Mutating a helical minibinder against the transcriptional regulator MraZ

The starting design was a 65-residue minibinder that laid its first and third helices against MraZ, a transcriptional regulator from an Erysipelotrichia bacterium. All structures and binding effects described here were computed, and none was measured.

Target sequence: MWKGGEKSMFSGQYQHNLDAKGRIAVPAKFRNELGDIAVVTRHVDGCLSIFSQQTWDIEEKRLYSLDRNKKAVRLLIDFKLSKLYKLSFDAQGRINLPTELIEVANLEKECVFTGALDEIKLWSKEAWDNREQQIENIDMAEMIEGL

Starting binder sequence: SSKEAQMEFLEAIVELMEGTEVPESLKQKLEEILKLREELSDEKFQGKLVEYIEELIEIDEEQAQ

Here is the predicted structure of the unmutated complex.
Amino acid sequence: MWKGGEKSMFSGQYQHNLDAKGRIAVPAKFRNELGDIAVVTRHVDGCLSIFSQQTWDIEEKRLYSLDRNKKAVRLLIDFKLSKLYKLSFDAQGRINLPTELIEVANLEKECVFTGALDEIKLWSKEAWDNREQQIENIDMAEMIEGL
Amino acid sequence: SSKEAQMEFLEAIVELMEGTEVPESLKQKLEEILKLREELSDEKFQGKLVEYIEELIEIDEEQAQ
Repeated sequence: MWKGGEKSMFSGQYQHNLDAKGRIAVPAKFRNELGDIAVVTRHVDGCLSIFSQQTWDIEEKRLYSLDRNKKAVRLLIDFKLSKLYKLSFDAQGRINLPTELIEVANLEKECVFTGALDEIKLWSKEAWDNREQQIENIDMAEMIEGL
Repeated sequence: SSKEAQMEFLEAIVELMEGTEVPESLKQKLEEILKLREELSDEKFQGKLVEYIEELIEIDEEQAQ
């Protein structure tokens, strides 16, 4: 199996519970692809993003390449890095989410991990159910008809 | 405050747009985001502005080539 320089690929969904101490088990299949640490930050869709260190290194290099004399670039960097945490797994395969991340994603006891190519998303069950329902309610006939 | 942060993002968007040849589709996208302000929480609206900034930065970088 080839691993050097390869992008992580995540797919599927898994429901796990967040405990009272802020710990949540990462699905073994996802943990195997993440390696030793999970890089966790907020996502614009109201969930958390979880990256492998390799995937995050690529994004970090991109951010370094931007012109920081532009205010928009500095604000983007502040947004992405101010709530970024690098978390290790305990013996049970759990990460311990800082309260700040639990709050920004409105996580409750029931959570859903979803694979999204080079990242994992972590949602409250309620937020994920709403997202799935929106997808199922898209009127594809009207969208095609407008062609 | 979150309102102050939103204003900073909007000001940064306007500033970047002044130095960038922004496609009309992207200008219209900003208008749609602004219409969502009262429907979204402060955090979700800020997220939309950040996403828009990323798109603008990408266009700006392409034009610098």

From the binder's helix 1, Phe9 rested on target Leu75, Ala12 lay against target Lys71 and Ala72, and Glu11 formed a salt bridge with that same lysine. From helix 3, Val50 met target Phe79, Ile53 met target Ala72, and Ile57 covered target Leu66 and Val73. Binder Glu54 lay across target Leu76, pairing with Arg62 and Lys80 while close to the like-charged Glu59, and binder Asp60 paired with target Lys70. Each candidate was made from, and compared with, the best design up to that point, called the parent sequence.

1. Q46L replaced a helix 3 glutamine that only grazed target Phe79. The candidate was predicted to bind more tightly and became the parent sequence. Leu46 settled against the ring, and binder Glu8 and Ile57 gained contacts with target Leu75 and Ala72, respectively. A branched hydrocarbon probably covered the aromatic surface better than a polar amide had.

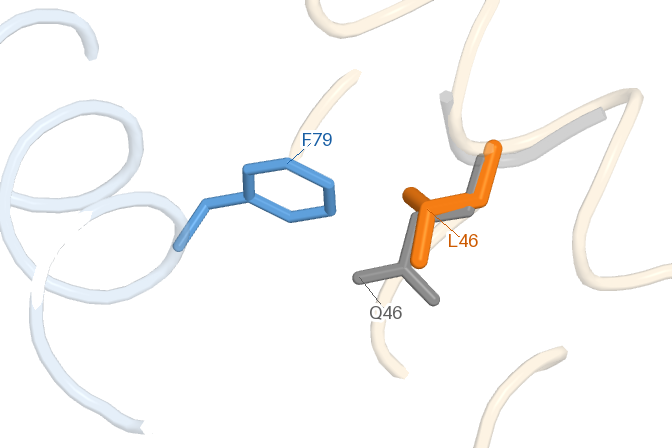
Q46L beside target Phe79, with the old side chain gray, the new one orange and target residues blue. Here and below, any dashes link polar atoms that lie close in one sampled model; a bond that most other predictions lack is treated as absent in the text.

2. I53L exchanged the helix 3 isoleucine on target Ala72 for its isomer. Predicted affinity was essentially unchanged, and the parent sequence stayed. Leu53 kept the contact, suggesting that either branching pattern would serve. Elsewhere, binder Phe9 reached target Phe79, while binder Glu11 and Ala12 let go of target Lys71.

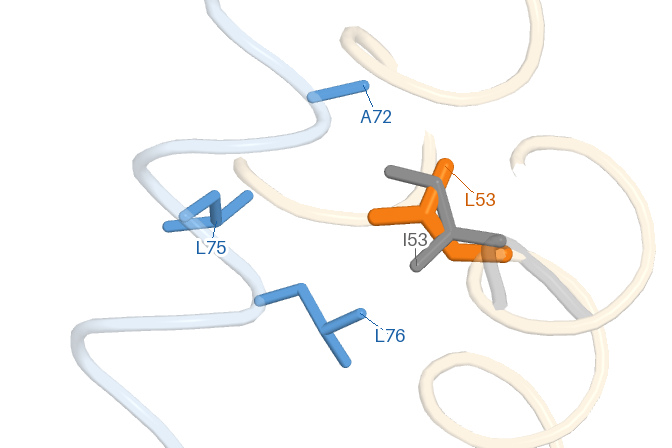
I53L with target Ala72, Leu75 and Leu76.

3. L16Y+I53L+I57M altered Leu16, at the fringe of target Lys70 and Ala72; Ile53, on Ala72; and Ile57, spanning target Leu66, Ala72, Val73 and Leu76. The combination was a much poorer predicted binder. Tyr16 leaned on Lys70 and Leu53 held Ala72, but Met57 missed Leu66. Since I53L alone had been neutral, the flexible methionine was a plausible cause, although its effect could not be separated from the tyrosine's.

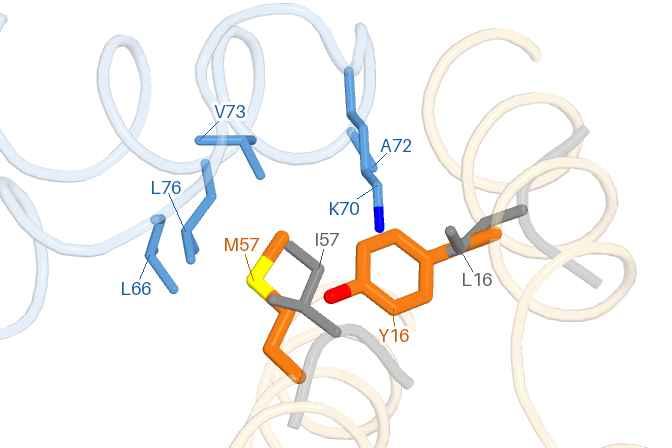
I57M and L16Y with target Leu66, Lys70, Ala72, Val73 and Leu76.

4. A12G+K44L removed the helix 1 methyl group that touched target Lys71 and Ala72 and replaced a helix 3 lysine with no lasting partner. Predicted affinity rose, and both mutations were carried forward. Gly12 now only skimmed those residues, and Leu44 brushed the target loop from Val44 to Gly46. Binder Glu8 gained a salt bridge to Lys71, and binder Glu15 a hydrogen bond to its backbone. Glycine may have let helix 1 sit closer, but neither mutation was tested alone.

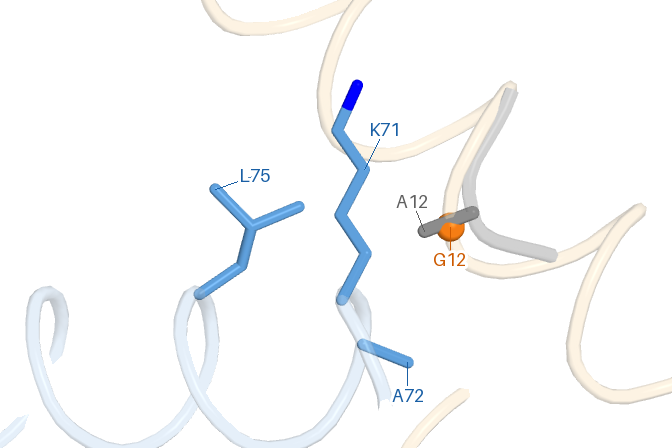
A12G with target Lys71, Ala72 and Leu75.

5. E11D+E54K shortened the acid paired with target Lys71 and reversed the charge of Glu54, the partner of target Arg62 and Lys80. This pair was expected to reduce affinity and was dropped. Asp11 kept its salt bridge. Lys54 still lay on target Leu76, but had lost its ionic partners and now brought a positive charge near Lys80, the likelier source of the penalty.

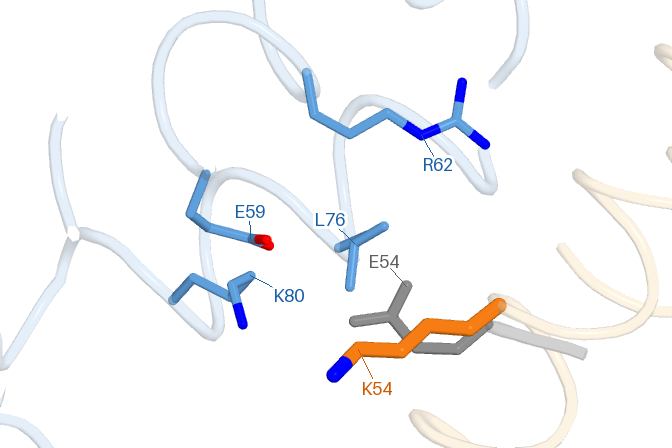
E54K with target Glu59, Arg62, Leu76 and Lys80.

6. F9Q put an amide in place of the helix 1 ring resting on target Leu75. The candidate was predicted to bind more weakly. Gln9 still reached the leucine, but neighboring binder Glu8 lost its hold on target Lys71. The broad ring had probably shielded Leu75 better and helped to steady this end of the helix.

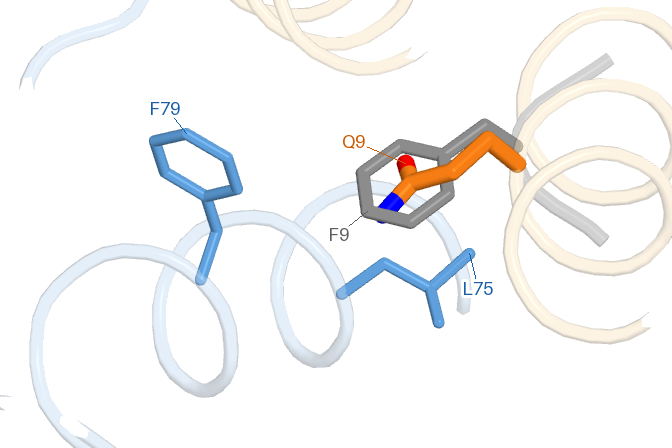
F9Q with target Leu75 and Phe79.

7. L49M changed a helix 3 leucine that made no persistent contact with MraZ. Predicted affinity held level, and the mutation was not kept. Met49 also stayed clear of the target, as might be expected for a conservative swap outside the interface.

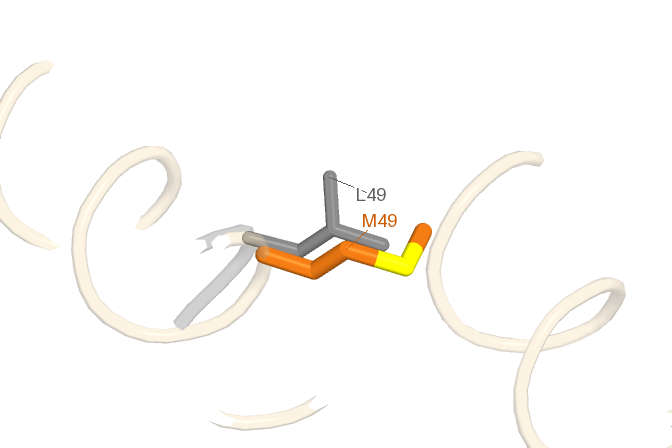
L49M, with no target residue near enough to be drawn.

8. F9M+G12I+E43Y replaced the ring on target Leu75, the glycine skimming target Lys71 and Ala72, and a helix 3 glutamate paired with target Arg42. Predicted affinity fell sharply. Met9 stayed on Leu75, Ile12 pressed against Lys71, Ala72 and Leu75, and Tyr43 traded the salt bridge for contact with target Gly46 and Val104. Binder Glu8 and Glu11 both lost Lys71, though Glu15 paired with it instead. The bulk of Ile12 may have displaced helix 1, a cost that the added nonpolar contacts apparently did not repay.

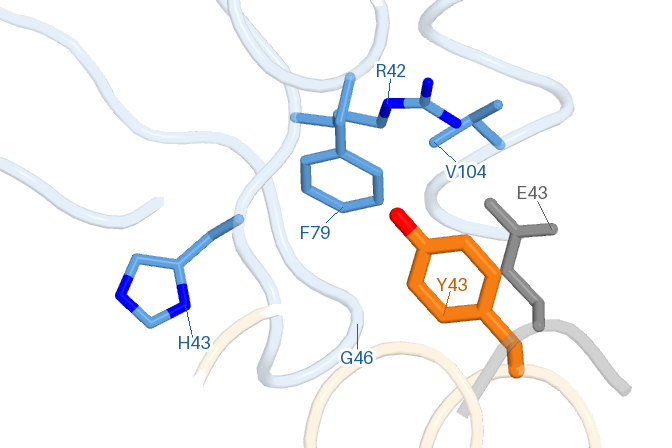
E43Y with target Arg42, His43, Gly46, Phe79 and Val104.

9. E8K+E43D+L46F involved Glu8, which paired with target Lys71 and touched Leu75; Glu43, the partner of target Arg42; and Leu46, on target Phe79. The set was expected to reduce affinity greatly. Phe46 kept its contact, but Lys8 drew back and Asp43 found no partner. Charge repulsion at one position and insufficient reach at the other would account for the lost salt bridges.

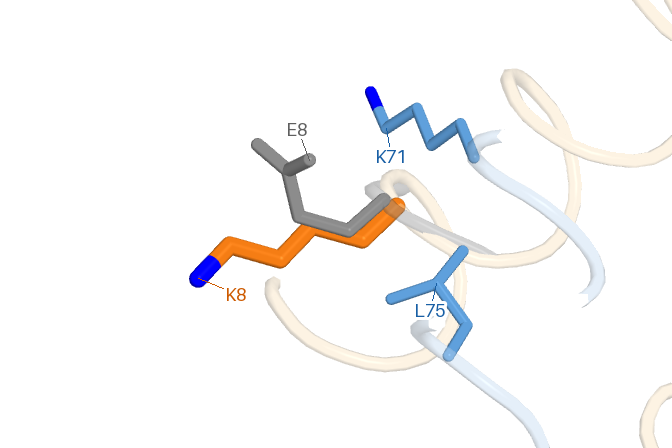
E8K with target Lys71 and Leu75.

10. E8A+G12A+L44K trimmed the glutamate on target Lys71 and Leu75 and restored the starting residues at Gly12, beside target Ala72, and Leu44, beside the target's Val44 loop. The result was a poorer predicted binder. Ala8 kept only Leu75, Ala12 again touched Lys71 and Ala72, and Lys44 left the surface. Binder Glu15 took over from Glu11 in pairing with Lys71. The loss was consistent with undoing candidate 4, although removing Glu8 may also have contributed.

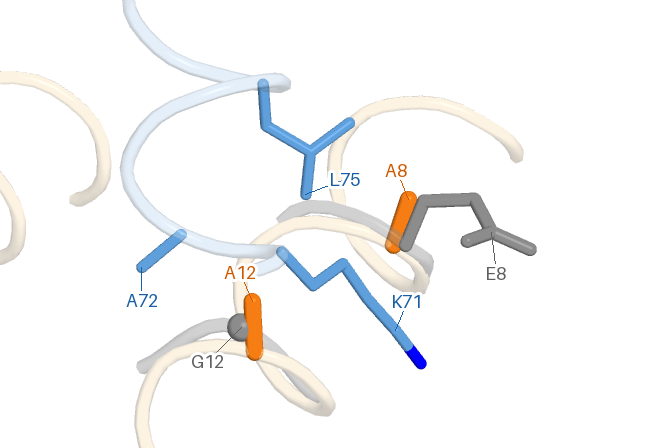
G12A and E8A with target Lys71, Ala72 and Leu75.

11. E8D+L44V+L46A shortened Glu8, on target Lys71 and Leu75; Leu44, near the target's Val44 loop; and Leu46, on target Phe79. The candidate was predicted to bind far more weakly. Asp8 preserved the glutamate's contacts, whereas binder Val44 and Ala46 fell short of the target and binder Glu43 lost Arg42. The damage therefore seemed to lie in helix 3, with Phe79 left less covered.

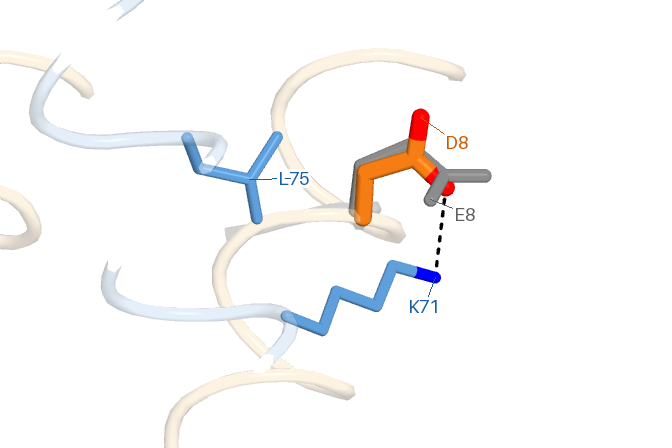
E8D with target Lys71 and Leu75.

12. E54K+I57A reversed the acid between target Arg62 and Lys80 and cut back the isoleucine on target Leu66 and Val73. A steep fall in predicted affinity followed. Lys54 paired with target Glu59 but faced both basic residues, Ala57 retained only Leu66, and binder Leu46 slipped off target Phe79. The new salt bridge apparently could not offset the repulsion and the thinner hydrophobic cover.

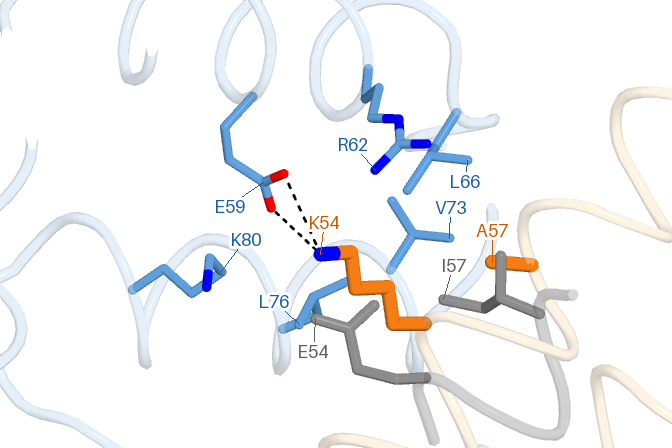
E54K and I57A with target Glu59, Arg62, Leu66, Val73, Leu76 and Lys80.

13. E11D+V50I shortened the acid paired with target Lys71 and enlarged the valine lying between target Val44 and Phe79. This was expected to reduce affinity. Both new residues kept their partners, but binder Leu46 lost Phe79. The extra carbon of Ile50 may have propped helix 3 away from the ring, although Asp11 could not be excluded as a cause.

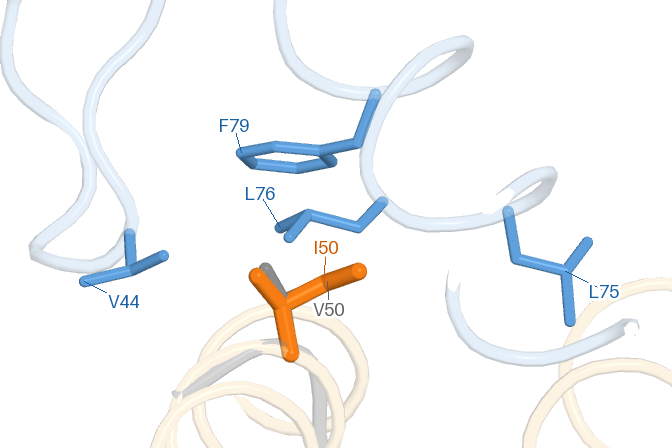
V50I with target Val44, Leu75, Leu76 and Phe79.

14. L16I+L44M+V50R changed Leu16, on target Lys70 and Ala72; Leu44, at the edge of the target's Val44 loop; and Val50, on target Val44 and Phe79. The candidate was a far poorer predicted binder. Ile16 kept only Ala72, and Met44 lost touch with the loop. Arg50 held the valine's contacts, but binder Leu46 left Phe79 and binder Glu43 parted from target Arg42. A long, charged side chain probably crowded this nonpolar spot.

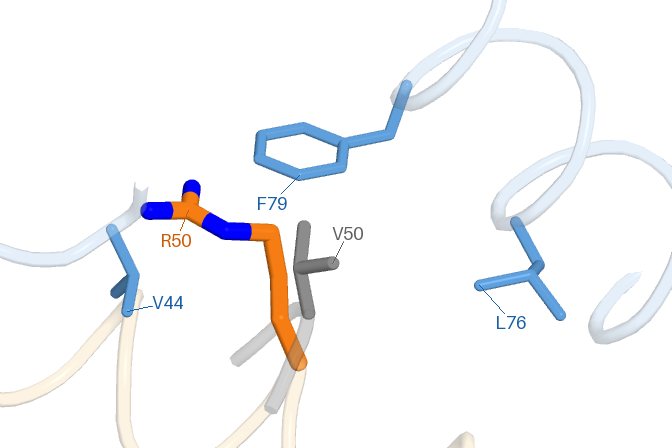
V50R with target Val44, Leu76 and Phe79.

15. F9E+E11D+G12M rebuilt the face of helix 1, where Phe9 covered target Leu75, Glu11 paired with target Lys71, and Gly12 lay just above Lys71 and Ala72. Predicted affinity dropped heavily. The binder shifted, and none of the new residues kept a stable contact. An acid facing a leucine and a methionine where there had been little room could each have pushed the helix away.

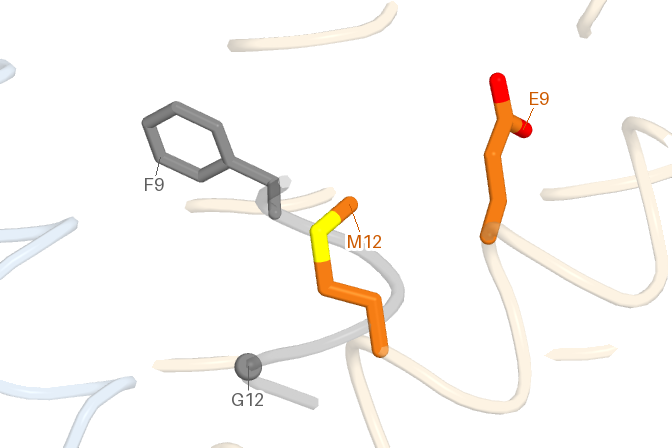
G12M and F9E, with the old binder laid onto the new pose and no target residue near enough to be drawn.

16. Q6N+F9Y+L16Y altered Gln6, which had no regular target contact; Phe9, on target Leu75; and Leu16, on target Lys70 and Ala72. The candidate was predicted to bind more tightly and became the parent sequence. Asn6 remained free, and Tyr16 kept the leucine's partners. Tyr9 covered Leu75, reached target Phe79 and hydrogen-bonded to the Leu75 backbone. Adding a polar anchor while keeping the ring was the likeliest benefit, though it was not isolated. The gain came even though binder Glu8 and Glu15 lost their polar links to target Lys71.

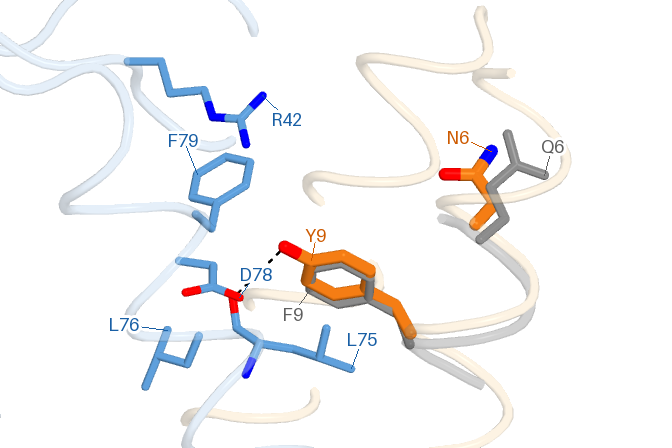
F9Y and Q6N with target Arg42, Leu75, Leu76, Asp78 and Phe79.

17. L44M+G47S+E54D changed Leu44, now against target Asp45; Gly47, grazing target Val44; and Glu54, paired with target Arg62 and Lys80. Together they were expected to reduce affinity substantially. Asp54 kept its salt bridges and Ser47 hydrogen-bonded to the Val44 backbone, but Met44 disengaged and binder Leu46 lost target Phe79. Even a small side chain in place of the glycine may have lifted this part of helix 3.

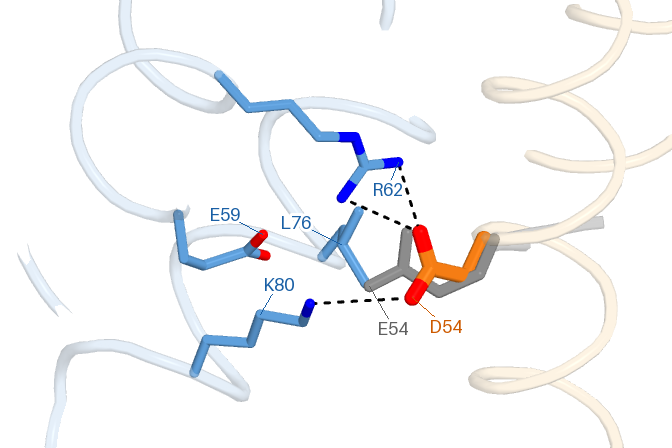
E54D with target Glu59, Arg62, Leu76 and Lys80.

18. Y9R+E43K introduced basic residues in place of Tyr9, anchored on target Leu75 and Phe79, and Glu43, which paired with target Arg42 and touched Val104. The candidate was predicted to bind about as well as the parent sequence, which was retained. Arg9 kept only the side-chain contact with Leu75. Lys43 stayed on Val104 and hydrogen-bonded to target Asn106 and the backbone of Glu103. Those new bonds may have balanced the losses, so neither mutation was necessarily neutral alone.

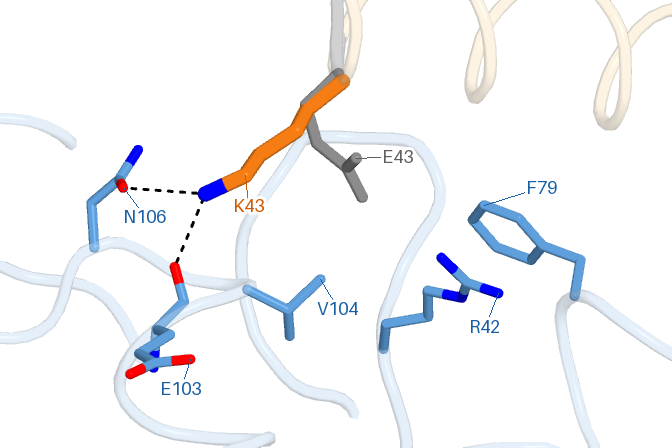
E43K with target Arg42, Phe79, Glu103, Val104 and Asn106.

19. G12M+V50Y+E61H enlarged Gly12, close to target Lys71, Ala72 and Leu75, and Val50, on target Val44 and Phe79, and replaced a glutamate that brushed target Leu66. This was a much poorer predicted binder. The modelled complex was too uncertain for its contacts to be read. Crowding under both helices would fit the earlier results, but remained a conjecture.

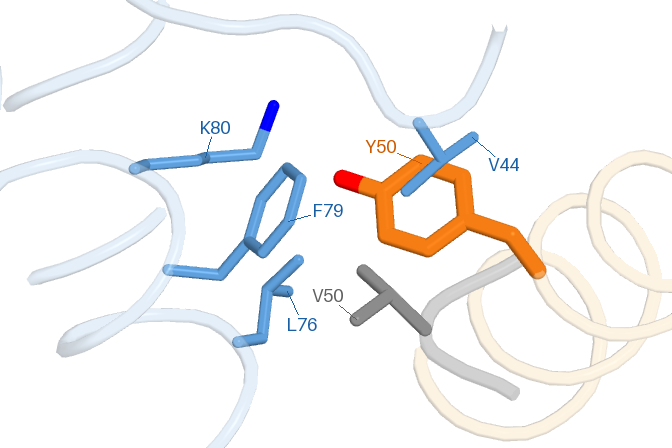
V50Y with target Val44, Leu76, Phe79 and Lys80.

The best design was candidate 16, carrying Q6N+F9Y+A12G+L16Y+K44L+Q46L. It was predicted to bind far more tightly than the starting design, and its interface was modelled with confidence.

Final binder sequence: SSKEANMEYLEGIVEYMEGTEVPESLKQKLEEILKLREELSDELFLGKLVEYIEELIEIDEEQAQ

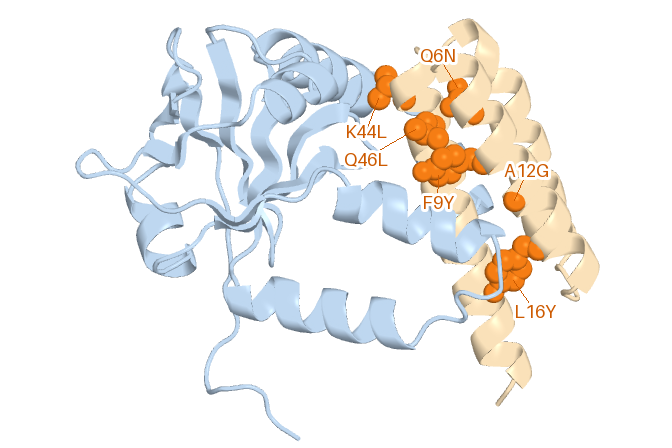
The final complex, with the target pale blue, the binder pale orange and side chains that differ from the start as orange spheres.

Overall, the predictions favored a binder that covered the target's nonpolar stretch of Ala72, Val73, Leu75, Leu76 and Phe79. On binder helix 3, that meant leucine at 46, a compact valine at 50, isoleucine or leucine at 53 and isoleucine at 57, with leucine at 44 against the target loop. Leu46 gave the only isolated gain, and every candidate that lost its contact with target Phe79 was a poorer predicted binder. On helix 1, the favored arrangement was tyrosine at 9, glycine at 12 and tyrosine at 16, though each arrived alongside other mutations.

Around this core, the predictions favored glutamate at binder position 54, facing target Arg62 and Lys80, and glutamates at 8 and 11, near target Lys71. Position 43 accepted glutamate or, in company with Arg9, lysine. The changes to avoid, inferred mostly from combined mutations, were a positive charge at 8 or 54, glutamine or glutamate at 9, truncation of 46 or 57, and added bulk at 12, 47 or 50, where the helices appeared to need a close approach to the target.